A helical minibinder for an eL8/eL30/eS12/Gadd45 domain protein

The target is a ribosomal protein eL8/eL30/eS12/Gadd45 domain-containing protein from Selenomonadaceae.

Target sequence: MNEQKIFNLLGMAQRAGRIASGDFAVTKAVEGKKARLLLVAKDASEETRKRYRQLAAKAKIELFYLGDRELLGHCIGKDFRAVAAVLDAGFANAIAKHCRSDSDTGVD

The site draws on two largely helical stretches of the target. One carries K5, N8, L9, M12, R15 and A16, followed by R18 in a loop. The other begins with the loop residue D88 and continues through A89, G90, F91, N93, A94, K97 and H98. Together they offer a mixture of nonpolar surface and polar side chains, many of them basic.

The binder is a 76-residue miniprotein that starts from this sequence: SLREEQELMERLYHLMQRMVEKARKEMKGKSQEEKKEIGRRLIRKMKKEFQQLENPEYREQLEEVLEAYVEALLAE

Predicted complex (target, then binder):
């Protein structure tokens, strides 16, 4: 239910051109200081999760785990995606608020 | 239809972005009280525009993004 609100916001952000997804695009967006929030699929490998935790920490960007690769890809009109970056402060803050307001237990 | 509603939502999002940027420019050099008034007017105007959406969840989502934008403007 709460995840559905987040997925809906991600779909809206994608239609507005404010999502980067996949390893190359997300890494480029973080390095270019365009990424405002990272979302990583819960079924991503531990290596993938560790990589993006480190990238987010270095860039001082919040990171949340959300859904699975199928759900994350589909909400933004793609195939499977392990990672997505929100490139807009308004969308990022709204999404992060949902992720934080339910504490770490309500996001699943 | 759902597709028409989604297209309207996209148009309203882009209108909101333009209005947020206009508000940012209007806030330059203003007192905190004046910035708050500009933010309140922006919120009222955009909430009226969001009434074009029939889906209350789409309205709520755009309102959340709008309020997040205004919070960011006031913190600048």
């Amino acid at each position: 239910m709460n995840e559905q609100k987040i997925f809906n916001l991600l779909g809206m952000a994608q239609r507005a051109g404010r999502i980067a997804s996949g390893d190359f695009a997300v890494t480029k967006a973080v390095e270019g200081k365009k990424a405002r929030l990272l979302l990583v699929a819960k079924d991503a490998s531990e290596e993938t999760r560790k990589r993006y935790r480190q990238l987010a920490a270095k860039a001082k960007i919040e990171l949340f785990y959300l859904g699975d690769r199928e759900l994350l890809g589909h909400c933004i009109g793609k195939d499977f995606r392990a990672v997505a970056a929100v490139l807009d402060a308004g969308f990022a803050n709204a999404i992060a608020k949902h992720c934080r307001s339910d504490s770490d237990t309500g996001v699943d | 239809s759902l597709r028409e509603e989604q297209e309207l939502m996209e148009r309203l999002y882009h209108l909101m972005q333009r209005m947020v940027e206009k508000a940012r420019k209007e806030m330059k050099g203003k007192s905190q009280e004046e910035k708050k008034e500009i933010g309140r007017r922006l919120i009222r105007k955009m909430k009226k525009e969001f009434q074009q959406l029939e889906n209350p969840e789409y309205r709520e989502q755009l309102e959340e993004v709008l309020e997040a934008y205004v919070e960011a403007l006031l913190a600048e």

All structures and outcomes described here are predicted by computation, and none has been measured in an experiment. Each round mutates the best design so far, and its mutations are carried forward only if they improve on that design.

Round 1 makes E64->P in the binder's third helix, and the calculation disfavors it. Neither the starting design nor the variant is placed reliably on the target, so contacts cannot explain the result. Proline lacks a backbone amide hydrogen and may disturb the helix.

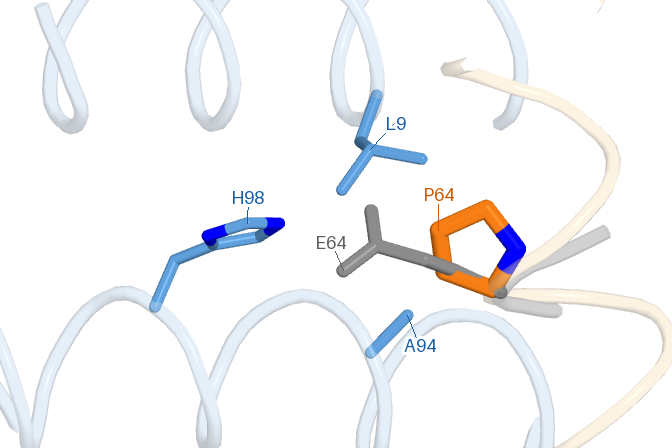
Binder mutation E64->P, with the old side chain in gray, the new one in orange and target residues L9, A94 and H98 in blue. Here and below, any dashes link polar atoms that lie close in one sampled model; the text counts only contacts that most of the models share.

Round 2 pairs Y13->F in the first helix with A68->L in the third, a combination that is also disfavored. One mutation removes a hydroxyl and the other adds bulk, but with the binder's position still uncertain, neither can be tied to a contact.

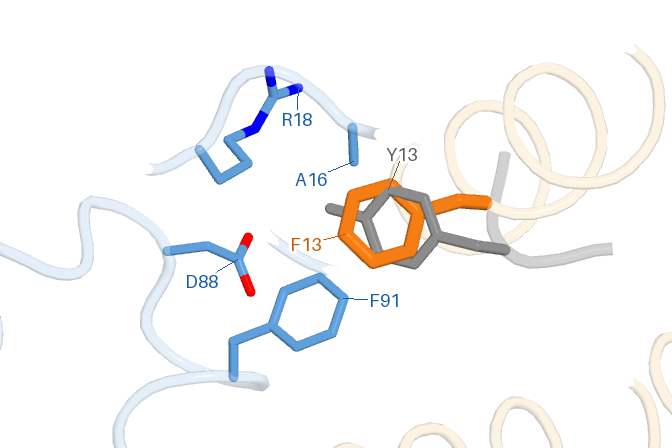
Binder mutation Y13->F with target residues A16, R18, D88 and F91.

Round 3 tries E63->I in the third helix, and the calculation is essentially indifferent. Exchanging an acid for a branched hydrocarbon leaves the binding mode unresolved, and the starting design stays.

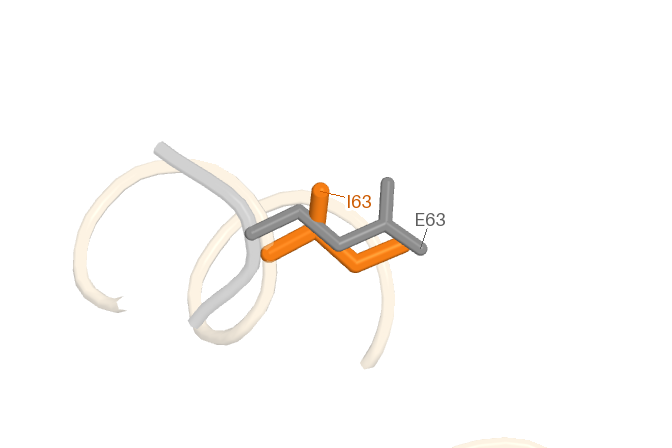
Binder mutation E63->I, with no target residue near enough to be drawn.

In round 4, E10->S in the first helix and E64->D in the third are together disfavored. There is again no dependable interface to inspect. Serine and aspartate both form helices less readily than glutamate, which may contribute.

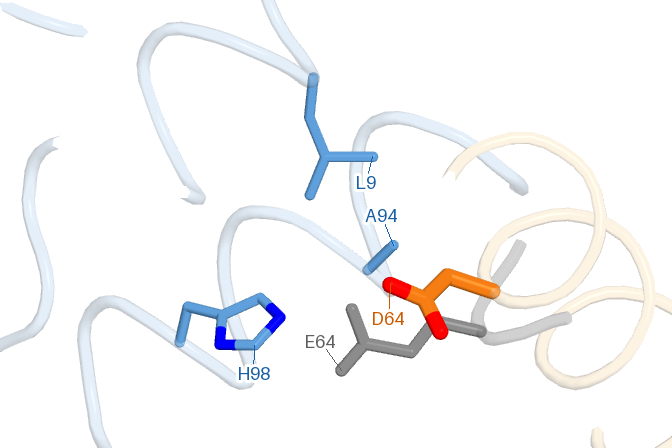
Binder mutation E64->D with target residues L9, A94 and H98.

Round 5 combines M9->Y in the first helix with E71->Q in the third, and is neither favored nor disfavored. Adding an aromatic ring and removing a charge does not settle the binder on the target, and neither mutation is kept.

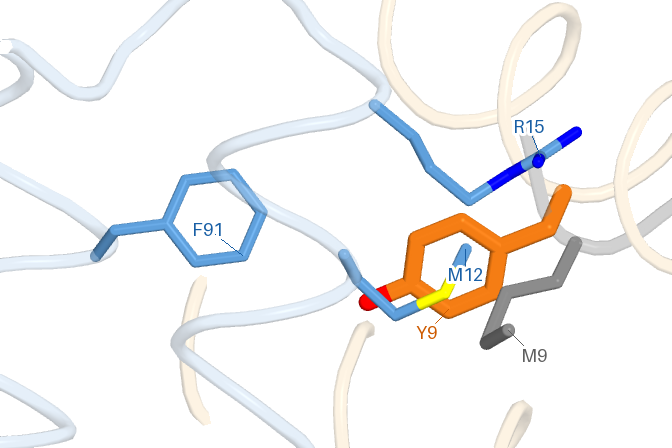
Binder mutation M9->Y with target residues M12, R15 and F91.

Round 6 places E57->Y early in the third helix, and the calculation disfavors the change. An aromatic side chain replaces an acid, but the complex remains too uncertain to suggest a cause.

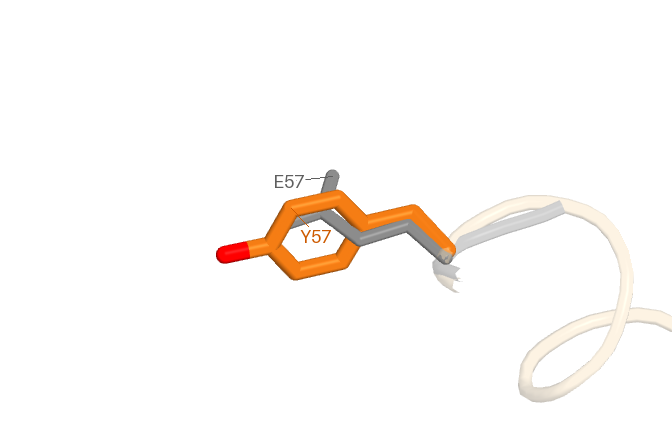
Binder mutation E57->Y, with the old binder laid onto the new pose and no target residue close enough to show.

Round 7 brings R59->A and Y69->S, both in the third helix, and the pair is favored by the calculation. The binder now takes a position definite enough for its contacts to be read. Its A59 makes no consistent contact with the target, and its S69 only grazes target G90. Both side chains have shrunk, so relief of an obstruction is a plausible reason, although neither mutation can be credited separately. This variant becomes the best design so far.

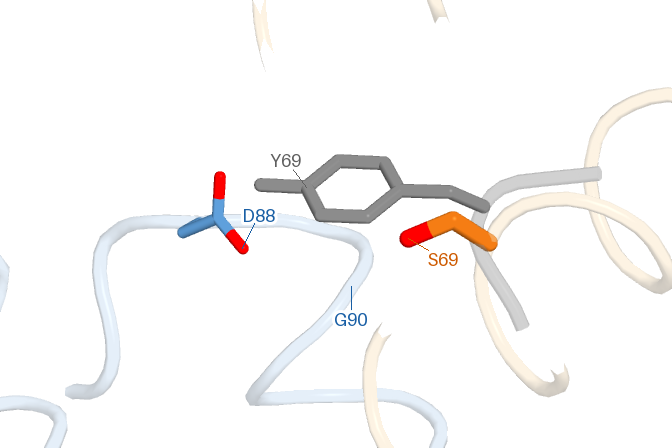
Binder mutation Y69->S with target residues D88 and G90.

Round 8 makes the single mutation M9->Q, which the calculation strongly favors. The binder's methionine lay against target M12. Glutamine preserves that contact and adds a hydrogen bond to target R15, while binder Q61 loses its own contact with M12. Glutamine has about the reach of methionine but ends in an amide, so it appears to suit a spot where nonpolar surface adjoins an arginine. The mutation is carried forward.

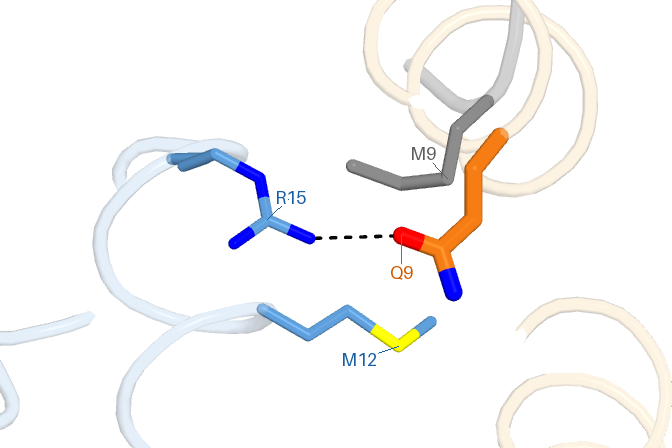
Binder mutation M9->Q with target residues M12 and R15.

In round 9, Y13->Q and E64->Q are disfavored as a pair. Binder Y13 rested against target M12, A16, R18 and F91 and formed a hydrogen bond to D88, whereas glutamine offers only a hydrogen bond to the M12 backbone. Binder Q64 keeps the hydrogen bond to target H98 but not the glutamate's packing against it. Elsewhere, binder Q6 and Q9 lose their contacts as Y58 and Q61 meet target M12. Losing the broad aromatic contact is the likelier cost, though the two mutations are not separated.

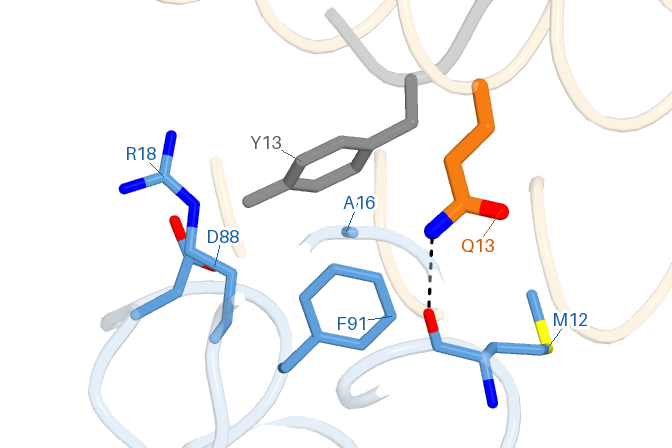
Binder mutation Y13->Q with target residues M12, A16, R18, D88 and F91.

Round 10 joins Q9->D to A72->N in the third helix, and the calculation strongly disfavors the result. Binder D9 forms a salt bridge with target R15 but gives up the packing against M12. Binder A72 scarcely reached target A89 and N93, while asparagine hydrogen-bonds to the A89 backbone and to N93. Nearby, binder A68 loses contact with target G90. The new polar contacts may fail to repay the lost packing and the cost of stripping water from their groups.

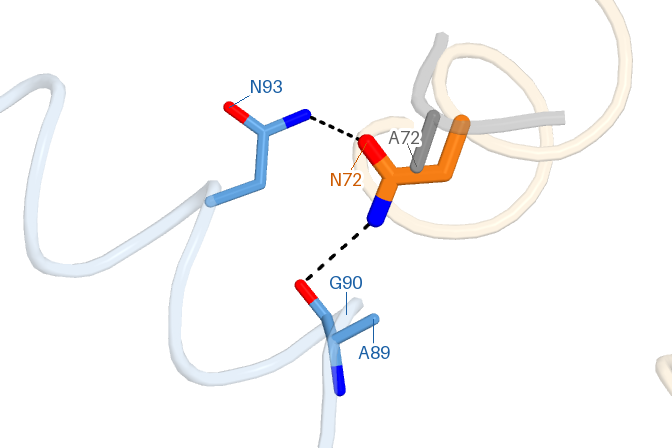
Binder mutation A72->N with target residues A89, G90 and N93.

Round 11 makes Y13->F and Q17->E, one turn apart on the first helix, and is strongly disfavored as well. Phenylalanine still meets target A16 and F91, but it has no hydroxyl to offer D88 and no longer lies against M12 or R18. Binder position 17 trades its own hydrogen bond to D88 for a salt bridge with R18, and binder Q6 and Q9 again disengage. Target D88 thus loses both partners and gains an acidic neighbor, a plausible penalty to which either mutation could contribute.

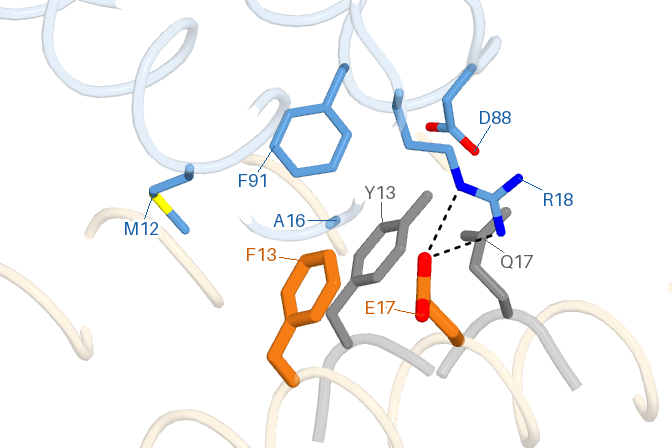
Binder mutations Y13->F and Q17->E with target residues M12, A16, R18, D88 and F91.

Round 12 applies Q9->D alone, and it is disfavored by a wide margin. Where glutamine engaged target M12 and R15, aspartate here holds no stable contact. The losses spread to binder Q6, Q17 and V65, which release target R15, D88 and G90 respectively. This mutation is therefore enough for a large setback without A72->N. Aspartate is probably too short and too polar to serve both M12 and R15, even though its charge complements the arginine.

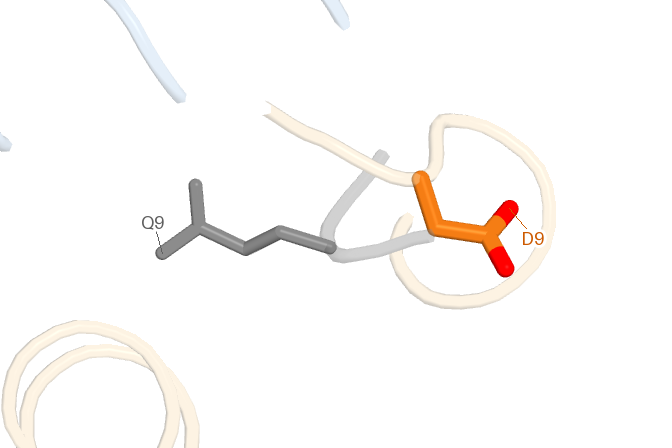
Binder mutation Q9->D, with the old binder laid onto the new pose and no target residue within drawing range.

Round 13 introduces E10->V and A68->G, and the calculation strongly favors them. Binder E10 only brushed target R15, whereas valine packs against it. Glycine gives up the alanine's packing with target G90, N93 and A94 but retains the backbone hydrogen bond to N93. Binder E60 also gains a salt bridge with target K5, and binder E64 stops packing against H98 while keeping its hydrogen bond. Valine may suit the hydrocarbon stem of the arginine, and glycine may let the third helix seat differently, but their shares are unknown. Both enter the best design so far.

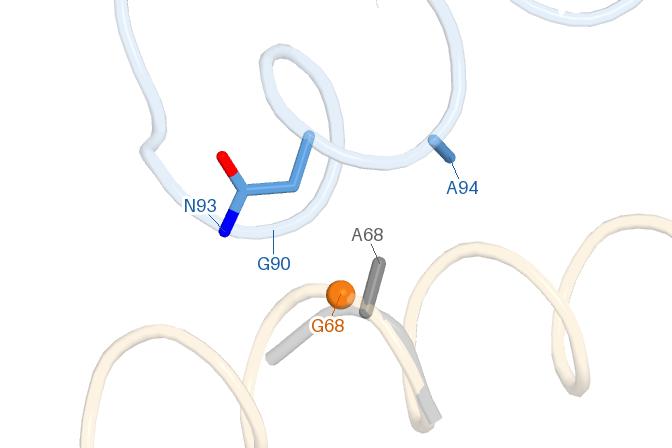
Binder mutation A68->G with target residues G90, N93 and A94.

In round 14, Q9->F with Y13->D is strongly disfavored. Binder F9 lies against target M12 and F91 but cannot make the glutamine's hydrogen bond to R15, which gains one from binder Q6 instead. Binder D13 forms a salt bridge with target R18 in place of all the tyrosine's packing and its bond to D88, and binder L62 leaves target M12. A ring at position 9 apparently does not make up for these losses.

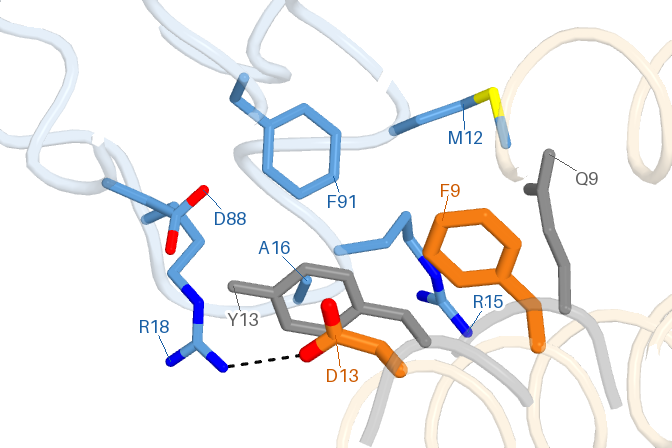
Binder mutations Y13->D and Q9->F with target residues M12, R15, A16, R18, D88 and F91.

Round 15 makes E64->W, and the calculation shows no clear preference. Tryptophan replaces the hydrogen bond to target H98 with packing across K5, L9 and H98. At the same time, binder E60 loses its salt bridge to target K5, and binder Q61 its contact with target L9. The gains and losses seem to cancel, and E64 is retained.

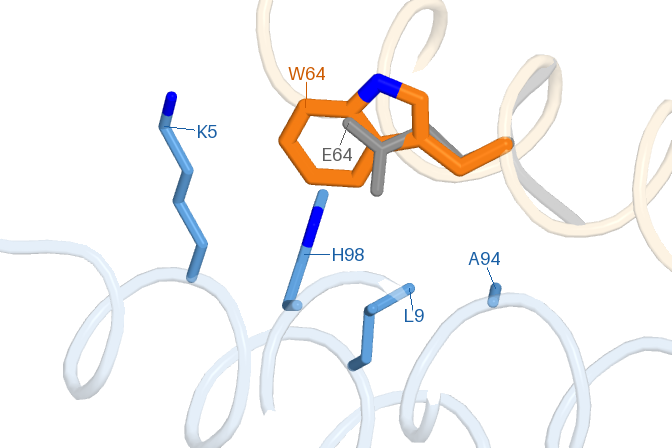
Binder mutation E64->W with target residues K5, L9, A94 and H98.

Round 16 combines V65->F and A72->N in the third helix, which the calculation heavily disfavors. Phenylalanine keeps the valine's contacts with target G90 and F91 and extends to D88. Asparagine packs against target A89, which alanine hardly touched, and binder Q61 reaches target N8. These added contacts do not account for the outcome. The larger side chains may crowd a place where the helices approach closely.

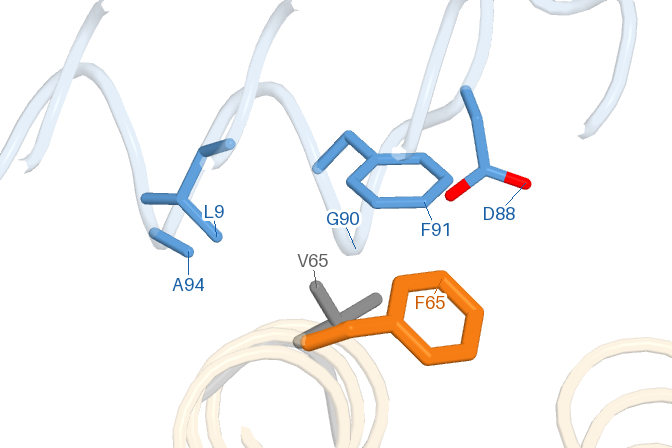
Binder mutation V65->F with target residues L9, D88, G90, F91 and A94.

In round 17, H14->F in the first helix is about neutral in the calculation. The histidine's glancing contact with target A16 becomes fuller packing, but this apparently peripheral contact brings no clear benefit, and the mutation is not kept.

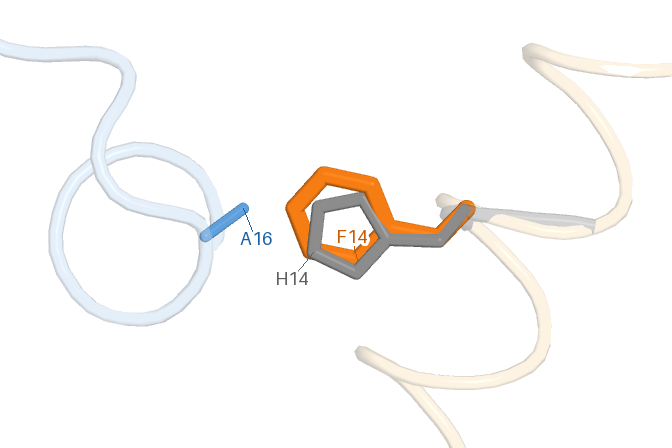
Binder mutation H14->F with target residue A16.

Round 18 puts L62->W and E64->I into the third helix, and the pair is strongly disfavored. Tryptophan keeps the leucine's contact with target M12 and adds F91, while isoleucine exchanges the hydrogen bond to target H98 for packing against A94. Binder Q9 loses both M12 and R15. Since round 15 tolerates the loss of the H98 bond, displacement of Q9 by the large ring is a reasonable inference, though isoleucine may also play a part.

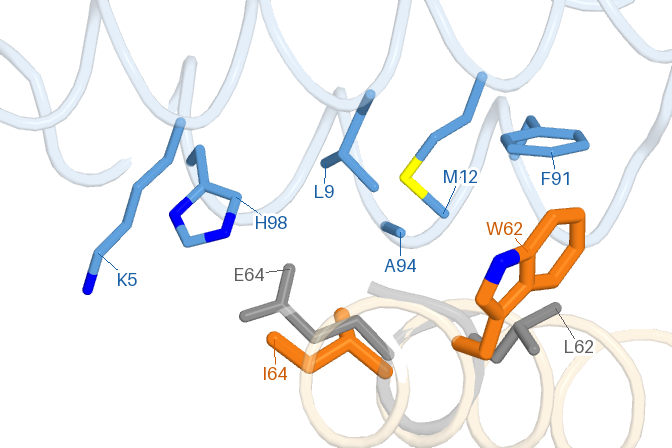
Binder mutations E64->I and L62->W with target residues K5, L9, M12, F91, A94 and H98.

The best design overall is that of round 13, which carries M9->Q, E10->V, R59->A, A68->G and Y69->S. The calculation strongly favors it over the start and predicts its interface with confidence.

Final sequence: SLREEQELQVRLYHLMQRMVEKARKEMKGKSQEEKKEIGRRLIRKMKKEFQQLENPEYAEQLEEVLEGSVEALLAE

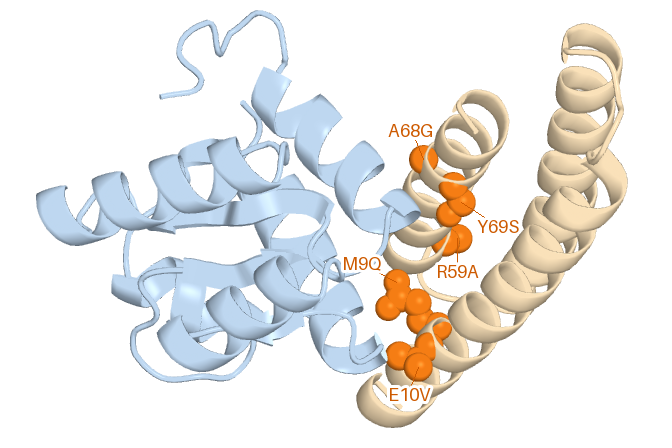
The whole final complex, with the target in pale blue, the binder in pale orange and the side chains that differ from the start as orange spheres.

Against this target, the predictions favor a binder that presents two helices. On the first, glutamine is the preferred residue among those tried at position 9, where it spans target M12 and R15, and binder Q6 and V10 also pack against that arginine. Tyrosine at position 13 covers target M12, A16, R18 and F91 and joins binder Q17 in hydrogen bonding to D88. Every variant lacking this tyrosine is disfavored, although each carries a second mutation.

On the third helix, the favored design uses moderately sized side chains at Q61, L62 and V65 to meet target L9, M12, G90 and F91. It has small residues at 68, 69 and 72, facing the target's A89 to N93 stretch, and alanine at 59, away from steady contact. Binder E60, E64 and E71 pair with target K5, H98 and K97 respectively, and position 64 accepts tryptophan about equally well.

The predictions argue against aspartate at binder position 9 and proline at 64. Less directly, they also argue against large rings at 62 or 65 and against removing the hydrogen-bond partners of target D88. Although the site is rich in basic residues, a new salt bridge does not improve predicted binding when it comes at the expense of the packing and hydrogen bonds made by binder Q9 and Y13.